# Side-chain substitutions in a minibinder against a Ligilactobacillus phage protein

The target was a phage protein from Ligilactobacillus.

Target sequence: MAYEIKLLIDGEKKTYVRNEPPMLIDMTNAMKYQAHQIKMYNKKDGLTDKDLDQQQKDFAMIASSFWHKQFSEKAFIAGADQESMDVLYKVIGDSLGTSDDEEQSADKSDDGKADRESARTN

Starting binder: DDFLIRELEKVIEKVRKGKGNKSYLRLEIAYILIGIFENYSDEEIREVLNIIVRKLGEDFARKLLRFLKNQELSEESKKYVKIFEEKIDEFFN

A model of the two together, with the target as the first chain:
């Protein structure tokens, strides 16, 4: 599966490609992000600036590493928009193995999923 | 006001609107929910689980449950994962 991400760099949208699935390092990086998120939300108070900075750093680290450092973490932070983040969210999900359940459930669901769809409309 | 409940409601609403990546939103819900299990009263936690079951539908809820079962959780949080499973079964069966 190929992953394409676009970043705004020097006023241009540049496209970067990764052709390999997540590897062990990508899985490890995603698990580090997960650990940080669980710790960050283990409180009743609001998120601090440091929490948000850590989250941004984690995203940049994952993205830069996944695309073989074709761009720096700083370039990711400065140039990623919502479309870029949507691709990264898919990378994180794939690296943690969560996308397979959703894909298989959608493809192999019996008629009971149609009933579930009706219940979700409230 | 309760920060975690507000964050959870934001993510639930994104799921309901079909916005963003569903697998990632399920992870966010899971992270917030673990925080709720560790920091809220039994009554509050049970109400949150009712809201999830009611608003997100069976397929999403069961995938969320499966993810939570695979996490290294405290014994208290494991209790609420079991309660979540019971609520899913009760509501959809």
């Amino acid at each position: 599966m190929a992953y394409e991400i676009k970043l705004l760099i020097d006023g241009e949208k540049k496209t970067y490609v990764r052709n390999e699935p997540p590897m062990l390092i990508d899985m490890t990086n995603a698990m580090k992000y997960q650990a940080h998120q669980i710790k960050m939300y283990n409180k009743k108070d609001g998120l601090t600036d440091k929490d948000l900075d850590q989250q941004q750093k984690d995203f940049a680290m994952i993205a830069s590493s996944f695309w073989h450092k074709q761009f720096s973490e700083k370039a990711f932070i400065a140039g990623a928009d919502q479309e870029s983040m949507d691709v990264l969210y898919k990378v994180i999900g794939d690296s943690l193995g969560t996308s397979d359940d959703e894909e298989q459930s959608a493809d192999k669901s019996d008629d009971g999923k149609a009933d579930r769809e009706s219940a979700r409309t409230n | 006001d309760d920060f975690l409940i507000r964050e959870l409601e934001k993510v639930i609403e994104k799921v309901r609107k079909g916005k963003g990546n569903k697998s990632y939103l399920r992870l966010e819900i899971a992270y917030i929910l673990i925080g709720i299990f560790e920091n809220y009263s039994d009554e509050e936690i049970r109400e949150v689980l009712n809201i999830i079951v009611r608003k997100l539908g069976e397929d999403f809820a069961r995938k969320l449950l499966r993810f939570l079962k695979n996490q290294e959780l405290s014994e208290e949080s494991k209790k609420y994962v079991k309660i979540f499973e019971e609520k899913i079964d009760e509501f959809f069966n």

All structures and outcomes here are computed predictions, and none was checked by experiment.

## Glu38 to Gln, Phe67 to Ala

Binder Glu38, in helix 2, lay against target Asn42, and Phe67, in helix 4, against target Thr98. The variant was expected to be a much weaker binder than the starting design, which remained the incumbent. Gln38 only grazed Asn42, Ala67 had no lasting contact, and the binder shifted, losing the hydrogen bond from its Asn39 to Asn42. Either substitution could have been responsible.

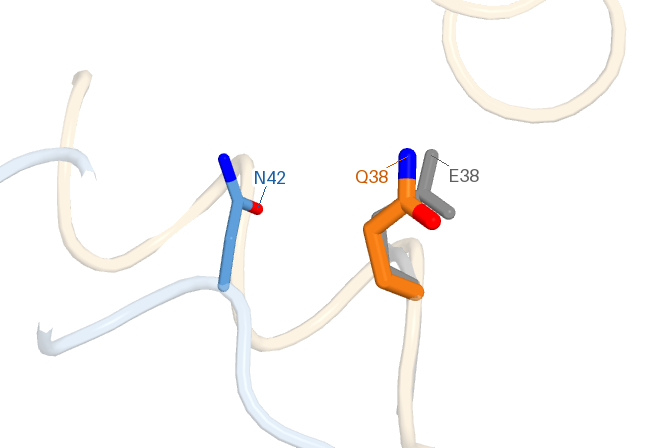
Glu38 to Gln beside target Asn42, with the old side chain gray, the new one orange and target residues blue. Each close-up shows one of several predicted models, with close polar atoms joined by dashes; the text follows the consensus of the predictions, so the two can differ.

## Phe3 to Leu, Arg26 to Tyr, Gly35 to Leu

Binder Phe3, in helix 1, rested on target Tyr41 and the Lys44–Leu47 loop. In helix 2, Arg26 formed a salt bridge with target Glu102, and Gly35 brushed target Tyr41 and Asn42. Predicted affinity decreased sharply, and the binder could not be placed reliably. Losing the aromatic ring or crowding the space beside glycine may have contributed.

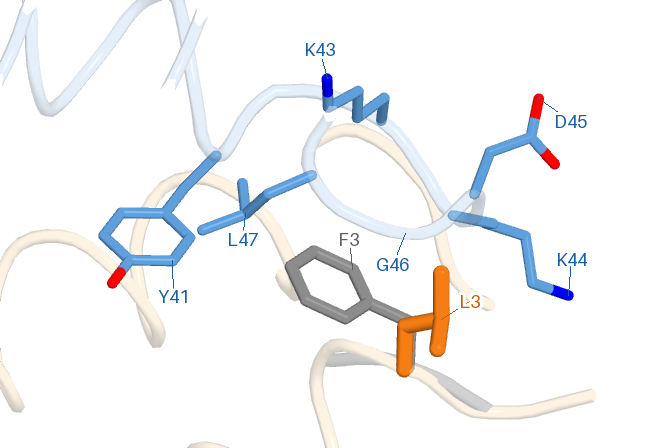
Phe3 to Leu, with target Tyr41 and Lys43 through Leu47.

## Phe3 to Ala, Leu4 to Phe, Lys63 to Phe, Arg66 to Lys

Next to binder Phe3, Leu4 contacted target Tyr41 and Lys43. In helix 4, Lys63 skimmed target Asp101, while Arg66 had no regular partner. The variant ranked far lower, with no dependable binding geometry. Alanine offers little of phenylalanine's surface, a plausible but unisolated cause.

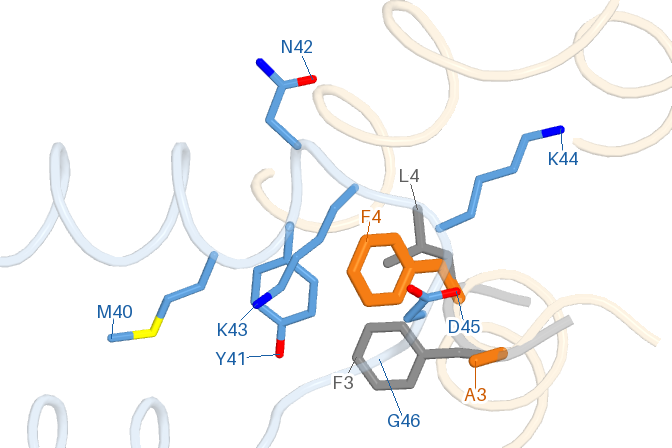
Phe3 to Ala and Leu4 to Phe, with target Met40 through Gly46.

## Glu38 to Asn, Tyr40 to Lys, Glu58 to Asp

Binder Glu38 touched target Asn42, the loop residue Tyr40 leaned on target Lys44, and Glu58 made no sustained contact. Together the substitutions were predicted to impair binding. Asn38 hydrogen-bonded to Asn42, but binder Asn39 lost its own bond there, and Lys40 found no partner. A lysine may be poorly suited to sitting near the target's lysines.

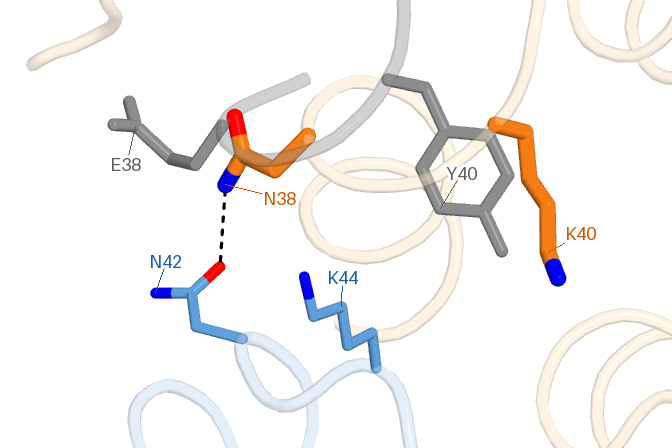
Glu38 to Asn and Tyr40 to Lys, with target Asn42 and Lys44.

## Phe3 to Leu, Tyr31 to Asn, Glu58 to Ile, Phe67 to Tyr

Binder Tyr31, in helix 2, hydrogen-bonded to target Gln34 and lay along Gln37, Ile38 and Tyr41. Phe3 covered the target loop, Phe67 met target Thr98, and Glu58 was unengaged. The combination was computed to be highly unfavorable, and no credible complex emerged. Shrinking two aromatic residues at once probably removed too much packing surface.

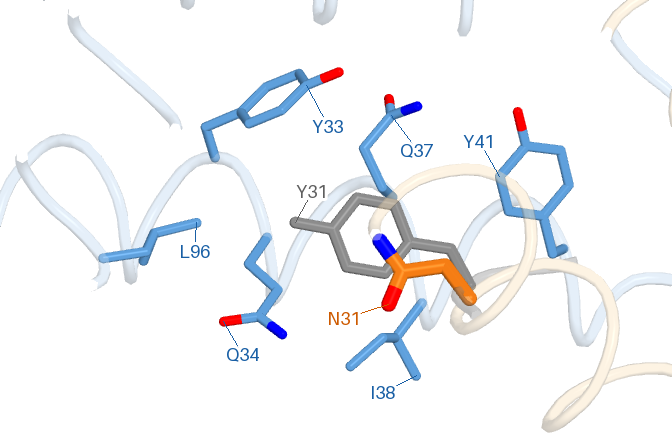
Tyr31 to Asn, with target Tyr33, Gln34, Gln37, Ile38, Tyr41 and Leu96.

## Asn39 to Ser

Binder Asn39, at the end of helix 2, hydrogen-bonded to target Asn42 and contacted Lys43 and Lys44. This single substitution was predicted to impair binding severely, and the binder's placement became uncertain. Serine is also polar, but is shorter and lacks the amide, so it probably could not bridge the same gap.

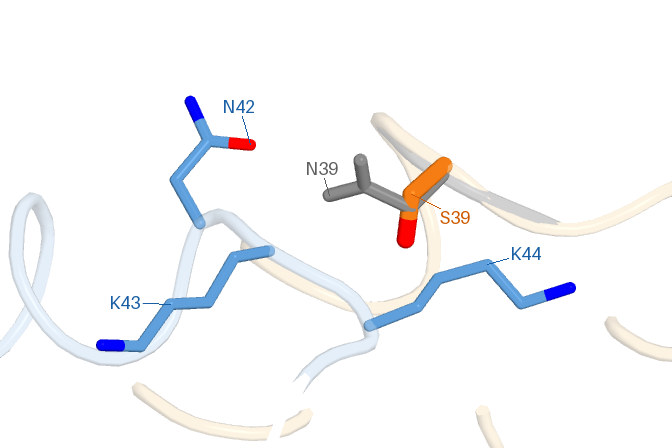
Asn39 to Ser, with target Asn42, Lys43 and Lys44.

## Leu4 to Phe, Leu56 to Phe, Lys63 to His

Binder Leu4 touched target Tyr41 and Lys43, Lys63 grazed target Asp101, and Leu56, in a loop, had no steady partner. The variant ranked lower. Phe4 met Tyr41 and Gly46, while Phe56 and His63 stayed unengaged. The binder moved, gaining backbone hydrogen bonds along the target loop but losing those from Tyr31 to target Gln34 and Asn39 to target Asn42, perhaps a poor exchange.

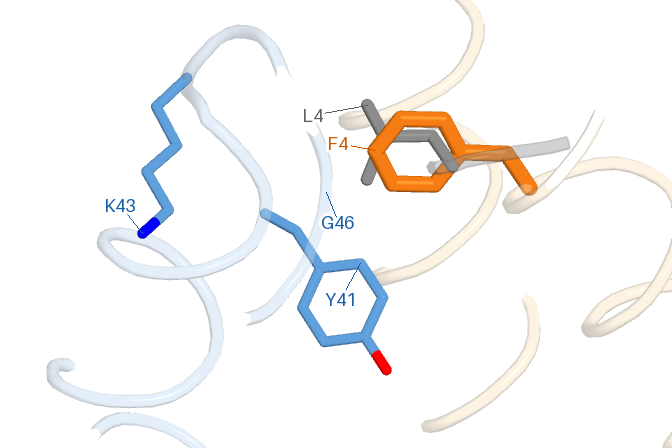
Leu4 to Phe, with target Tyr41, Lys43 and Gly46.

## Lys22 to Arg, Arg26 to Met, Ile32 to Glu

In binder helix 2, Lys22 had no regular contact, Arg26 paired with target Glu102, and Ile32 rested on target Tyr41. Predicted affinity fell steeply, and no trustworthy pose was found. Burying glutamate against an aromatic ring would be costly, although the other substitutions may have mattered too.

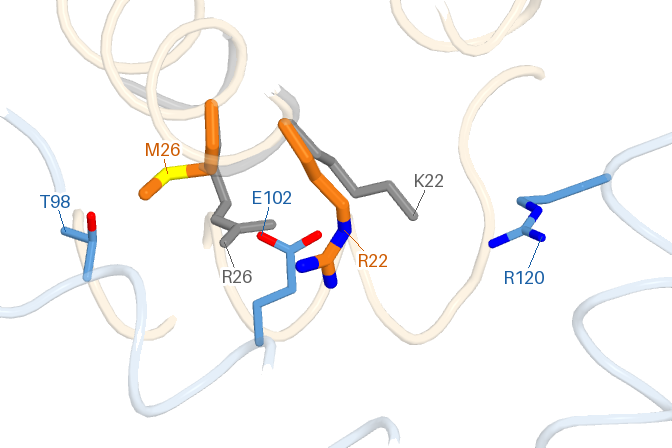
Lys22 to Arg and Arg26 to Met, with target Thr98, Glu102 and Arg120.

## Asp2 to Gln, Glu7 to Asp, Tyr24 to His, Leu27 to Lys

Binder Asp2 and Glu7 only brushed target Lys44 and Tyr41, respectively. In helix 2, Tyr24 hydrogen-bonded to target Tyr33 and nestled against Tyr89 and Ile92, while Leu27 met target Leu96 and Thr98. The variant was expected to be a far weaker binder and had no reliable placement. This largely hydrophobic patch probably suited neither a smaller polar ring nor a charge.

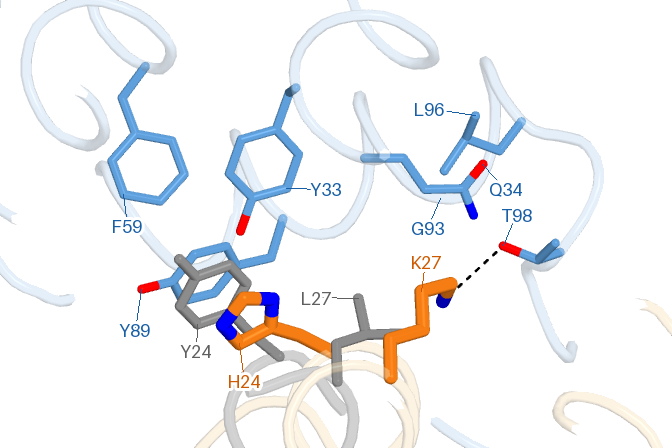
Tyr24 to His and Leu27 to Lys, with target residues including Tyr33, Tyr89, Leu96 and Thr98.

## Phe3 to Leu, Lys22 to Asn, Tyr31 to His, Lys63 to Asn

Binder Phe3 and Tyr31 both contacted target Tyr41, whereas Lys22 and Lys63 touched little or nothing. These substitutions were computed to be strongly unfavorable, leaving the binding mode unresolved. Leucine and histidine may have been too small to replace the original rings.

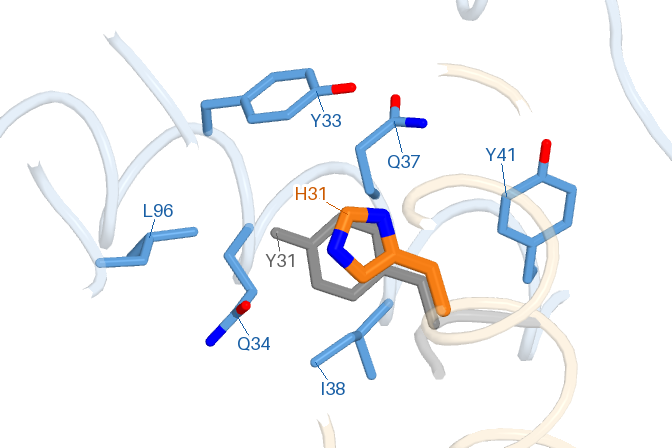
Tyr31 to His, with target residues including Gln34, Gln37, Ile38 and Tyr41.

## Tyr31 to Asn, Tyr40 to Asp, Arg54 to Asn, Lys63 to Glu

Binder Tyr31 lay along the target's Gln34–Tyr41 helix, Tyr40 met target Lys44, and Lys63 grazed target Asp101. Arg54, in helix 3, was unengaged. The variant ranked much lower and could not be positioned with confidence. Besides removing two rings, it put a negative charge near an acidic target segment, which may have added repulsion.

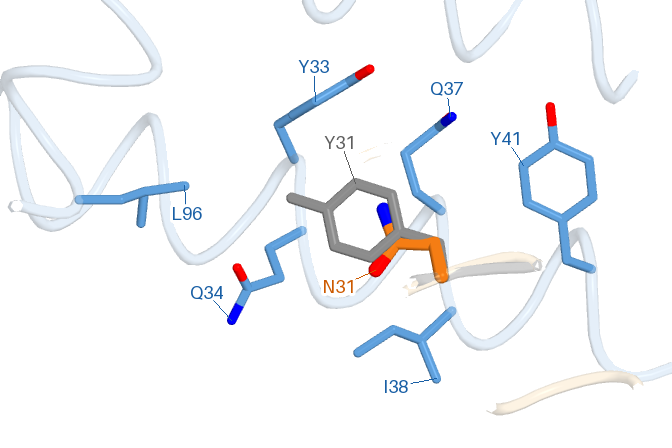
Tyr31 to Asn, with target residues including Tyr33, Gln34, Ile38 and Tyr41.

## Tyr40 to His

Binder Tyr40 leaned on target Lys44. With histidine there, predicted affinity decreased greatly. His40 made no lasting contact, and the binder shifted, separating Phe3 from Lys44 and breaking the bond between Asn39 and target Asn42. The cost may have come from this wider disturbance more than from the one lost contact.

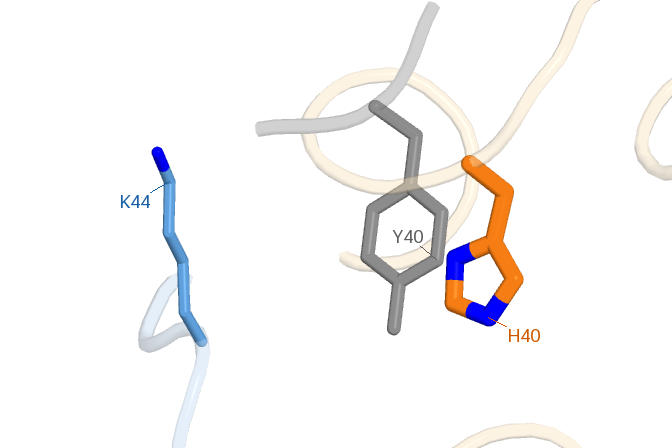
Tyr40 to His, with target Lys44.

## Lys63 to Ala

Binder Lys63 made only glancing contact with target Asp101. Alanine was predicted to impair binding. Ala63 had no partner, although in the shifted complex binder Arg26 gained a salt bridge to target Asp100 and a hydrogen bond to the Thr98 backbone. The contacts did not explain the result, but longer-range attraction between lysine and this acidic segment might.

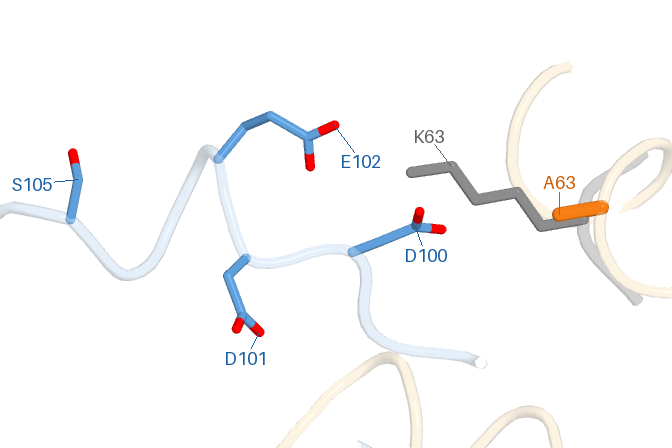
Lys63 to Ala, with target Asp100, Asp101, Glu102 and Ser105.

## Arg26 to His

Binder Arg26 formed a salt bridge with target Glu102. The histidine variant ranked higher and replaced the starting design as the incumbent. His26 held no steady contact, and as the binder moved, its Gln71 lost a hydrogen bond to target Gln34. These losses did not account for the gain, though they suggested that the salt bridge was dispensable.

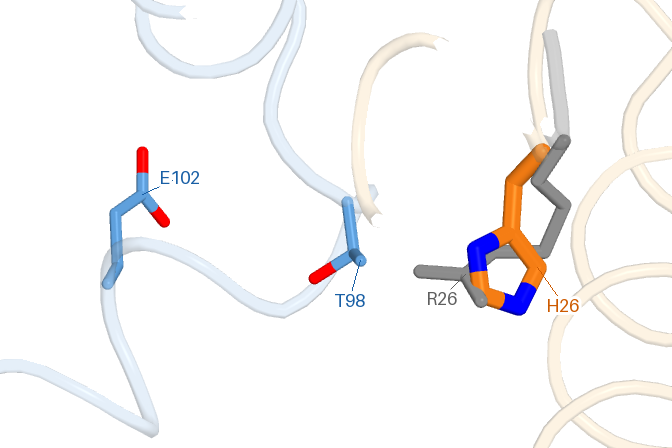
Arg26 to His, with target Thr98 and Glu102.

## Phe3 to Trp, Tyr40 to Ile, Asp59 to Arg

In the incumbent, binder Phe3 touched target Tyr41, Gly46 and Leu47, Tyr40 met target Lys44, and Asp59, in helix 4, was unengaged. Predicted affinity increased, and all three substitutions were carried forward. Trp3 extended the packing to target Lys43 and Lys44 and hydrogen-bonded to their backbone, while Ile40 and Arg59 had no regular partners. Tryptophan's broad ring and NH donor offered a plausible explanation, but its effect was not isolated.

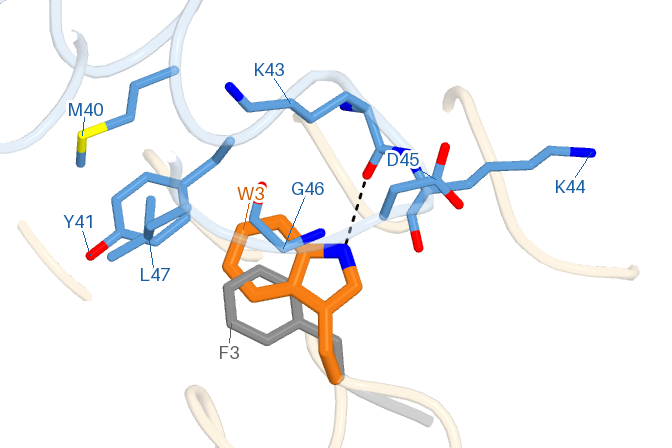
Phe3 to Trp, with target Met40, Tyr41 and Lys43 through Leu47.

## His26 to Arg, Gln71 to Leu

Binder His26 now brushed target Thr98, and the loop residue Gln71 again hydrogen-bonded to target Gln34. The pair was computed to be favorable, making this variant the incumbent. Arg26 and Leu71 only grazed those same partners, but the binder settled differently, with Ser23 hydrogen-bonding to Thr98 and Phe67 moving from Gln34 to Thr98. That repositioning may have helped, and the preference at position 26 seemed to depend on context.

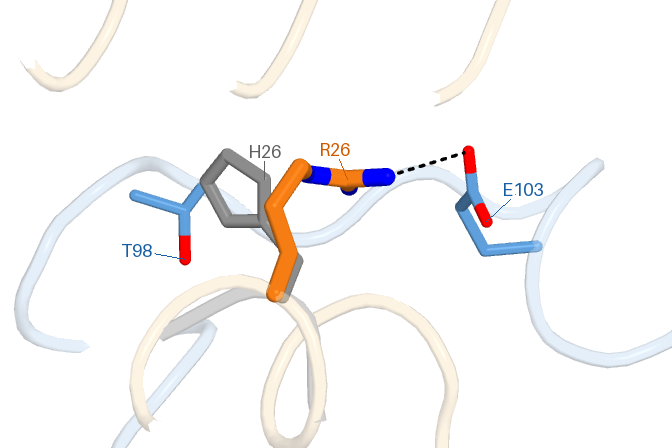
His26 to Arg, with target Thr98 and Glu103.

## Lys22 to Glu, Tyr31 to Asn, Lys63 to Gly

Binder Lys63 by now formed salt bridges with target Asp100 and Glu102. Tyr31 still bonded to target Gln34, and Lys22 had no steady partner. The variant was expected to be a weaker binder than the incumbent. Asn31 kept contact with target Gln37, Ile38 and Tyr41 but lost Gln34, Gly63 and Glu22 were unengaged, and binder Ser23 let go of target Thr98. Both the smaller side chain at 31 and the loss of positive charge probably hurt.

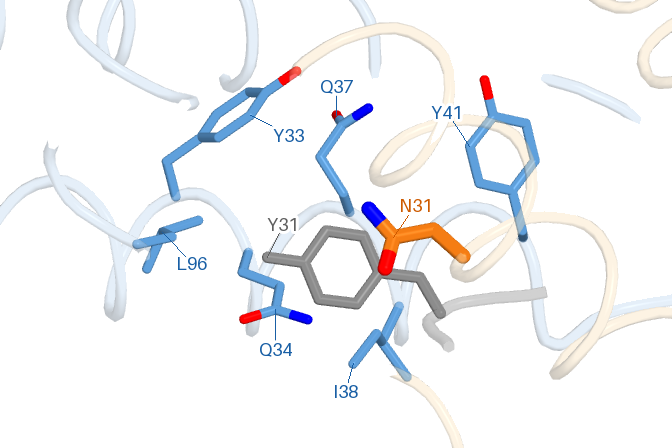
Tyr31 to Asn, with target residues including Gln34, Gln37, Ile38 and Tyr41.

## Lys22 to Gln, Arg26 to Asn, Tyr31 to Leu

Binder Lys22 was unengaged, Arg26 skimmed target Thr98, and Tyr31 both packed along the target helix and bonded to its Gln34. The variant ranked far lower. Gln22 and Asn26 found no partners, and Leu31 reached target Gln37, Ile38 and Tyr41 but not Gln34. Binder Ser23 also lost its bonds to target Thr98, and Tyr24 its packing on target Tyr33. Hydrophobicity alone may not suffice at 31, although two positive charges disappeared as well.

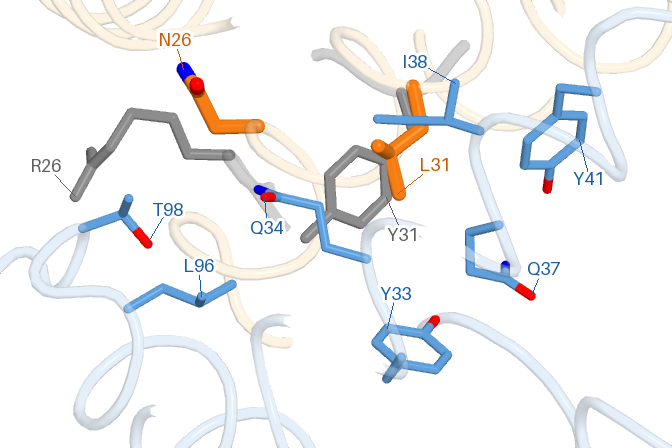
Tyr31 to Leu and Arg26 to Asn, with target residues including Tyr33, Gln34, Ile38, Tyr41 and Thr98.

## Ser23 to Gly, Tyr31 to Trp, Glu47 to Lys, Lys55 to Leu

Binder Ser23, in helix 2, hydrogen-bonded to target Thr98, and Tyr31 spanned target Gln34 to Tyr41. Glu47 and Lys55, in helix 3, had no sustained contacts. The set was predicted to improve binding and was adopted. Trp31 preserved the tyrosine's contacts, including the hydrogen bond, and added target Tyr33. The Gly23 backbone bonded to target Thr98 and Asp100, and binder Arg26 gained a salt bridge to Asp100, while Lys47 and Leu55 stayed unengaged. The larger ring and a closer approach at glycine could both have contributed.

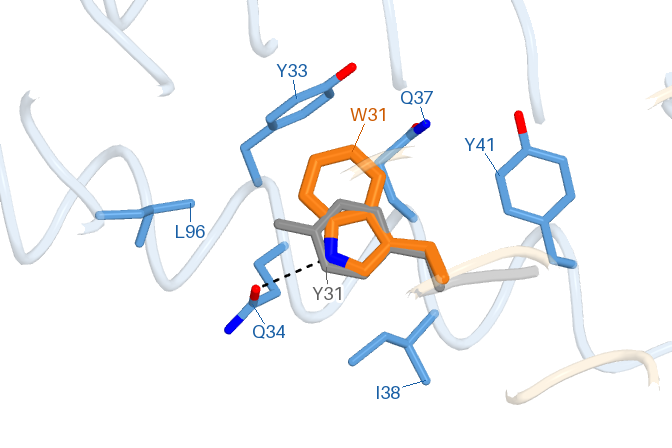
Tyr31 to Trp, with target Tyr33, Gln34, Gln37, Ile38, Tyr41 and Leu96.

## The resulting design and what the target favors

That variant was the best overall, ranking far above the start with a confidently predicted interface. It carried Trp3, Gly23, Trp31, Ile40, Lys47, Leu55, Arg59 and Leu71, with position 26 restored to arginine.

Final binder: DDWLIRELEKVIEKVRKGKGNKGYLRLEIAWILIGIFENISDEEIRKVLNIIVRLLGERFARKLLRFLKNLELSEESKKYVKIFEEKIDEFFN

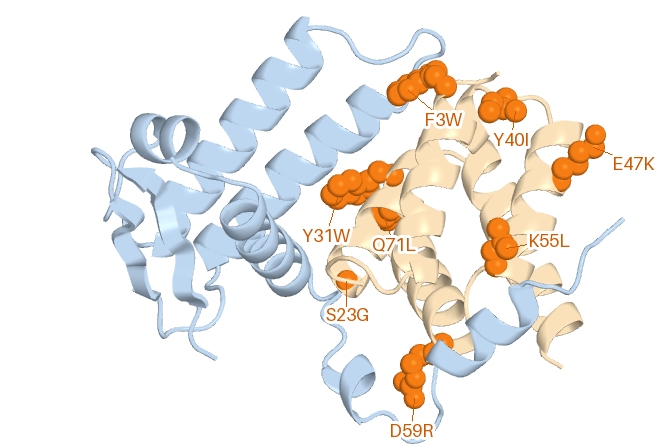
The final complex, with the target pale blue, the binder pale orange and side chains that differ from the start as orange spheres.

The predictions favor large aromatic residues with a hydrogen-bond donor at binder positions 3 and 31. Trp3 covered target Tyr41 and the following loop, and Trp31 lay along the helix from target Tyr33 to Tyr41. Every variant with a smaller residue at either position ranked lower, though always alongside other substitutions. Around these anchors, the modelled interface used binder Tyr24 against target Tyr33, Tyr89 and Ile92, and hydrophobic side chains at binder positions 4, 27, 32, 34 and 67.

At one edge, the predictions favor the amide of binder Asn39 facing target Asn42. At the other, they favor positive charge: binder Lys22, Arg26 and Lys63 all ended in salt bridges with acidic target residues, among them Asp100, Glu102 and Glu103, while the Gly23 backbone bonded to Thr98 and Asp100. The case for charge was less firm at 26, where histidine had once ranked above arginine.

The clearest substitutions to avoid, each computed to be unfavorable on its own, are serine at 39, histidine at 40 and alanine at 63. Combined substitutions also argue, less directly, against shrinking the aromatic anchors or placing charges at 27 and 32.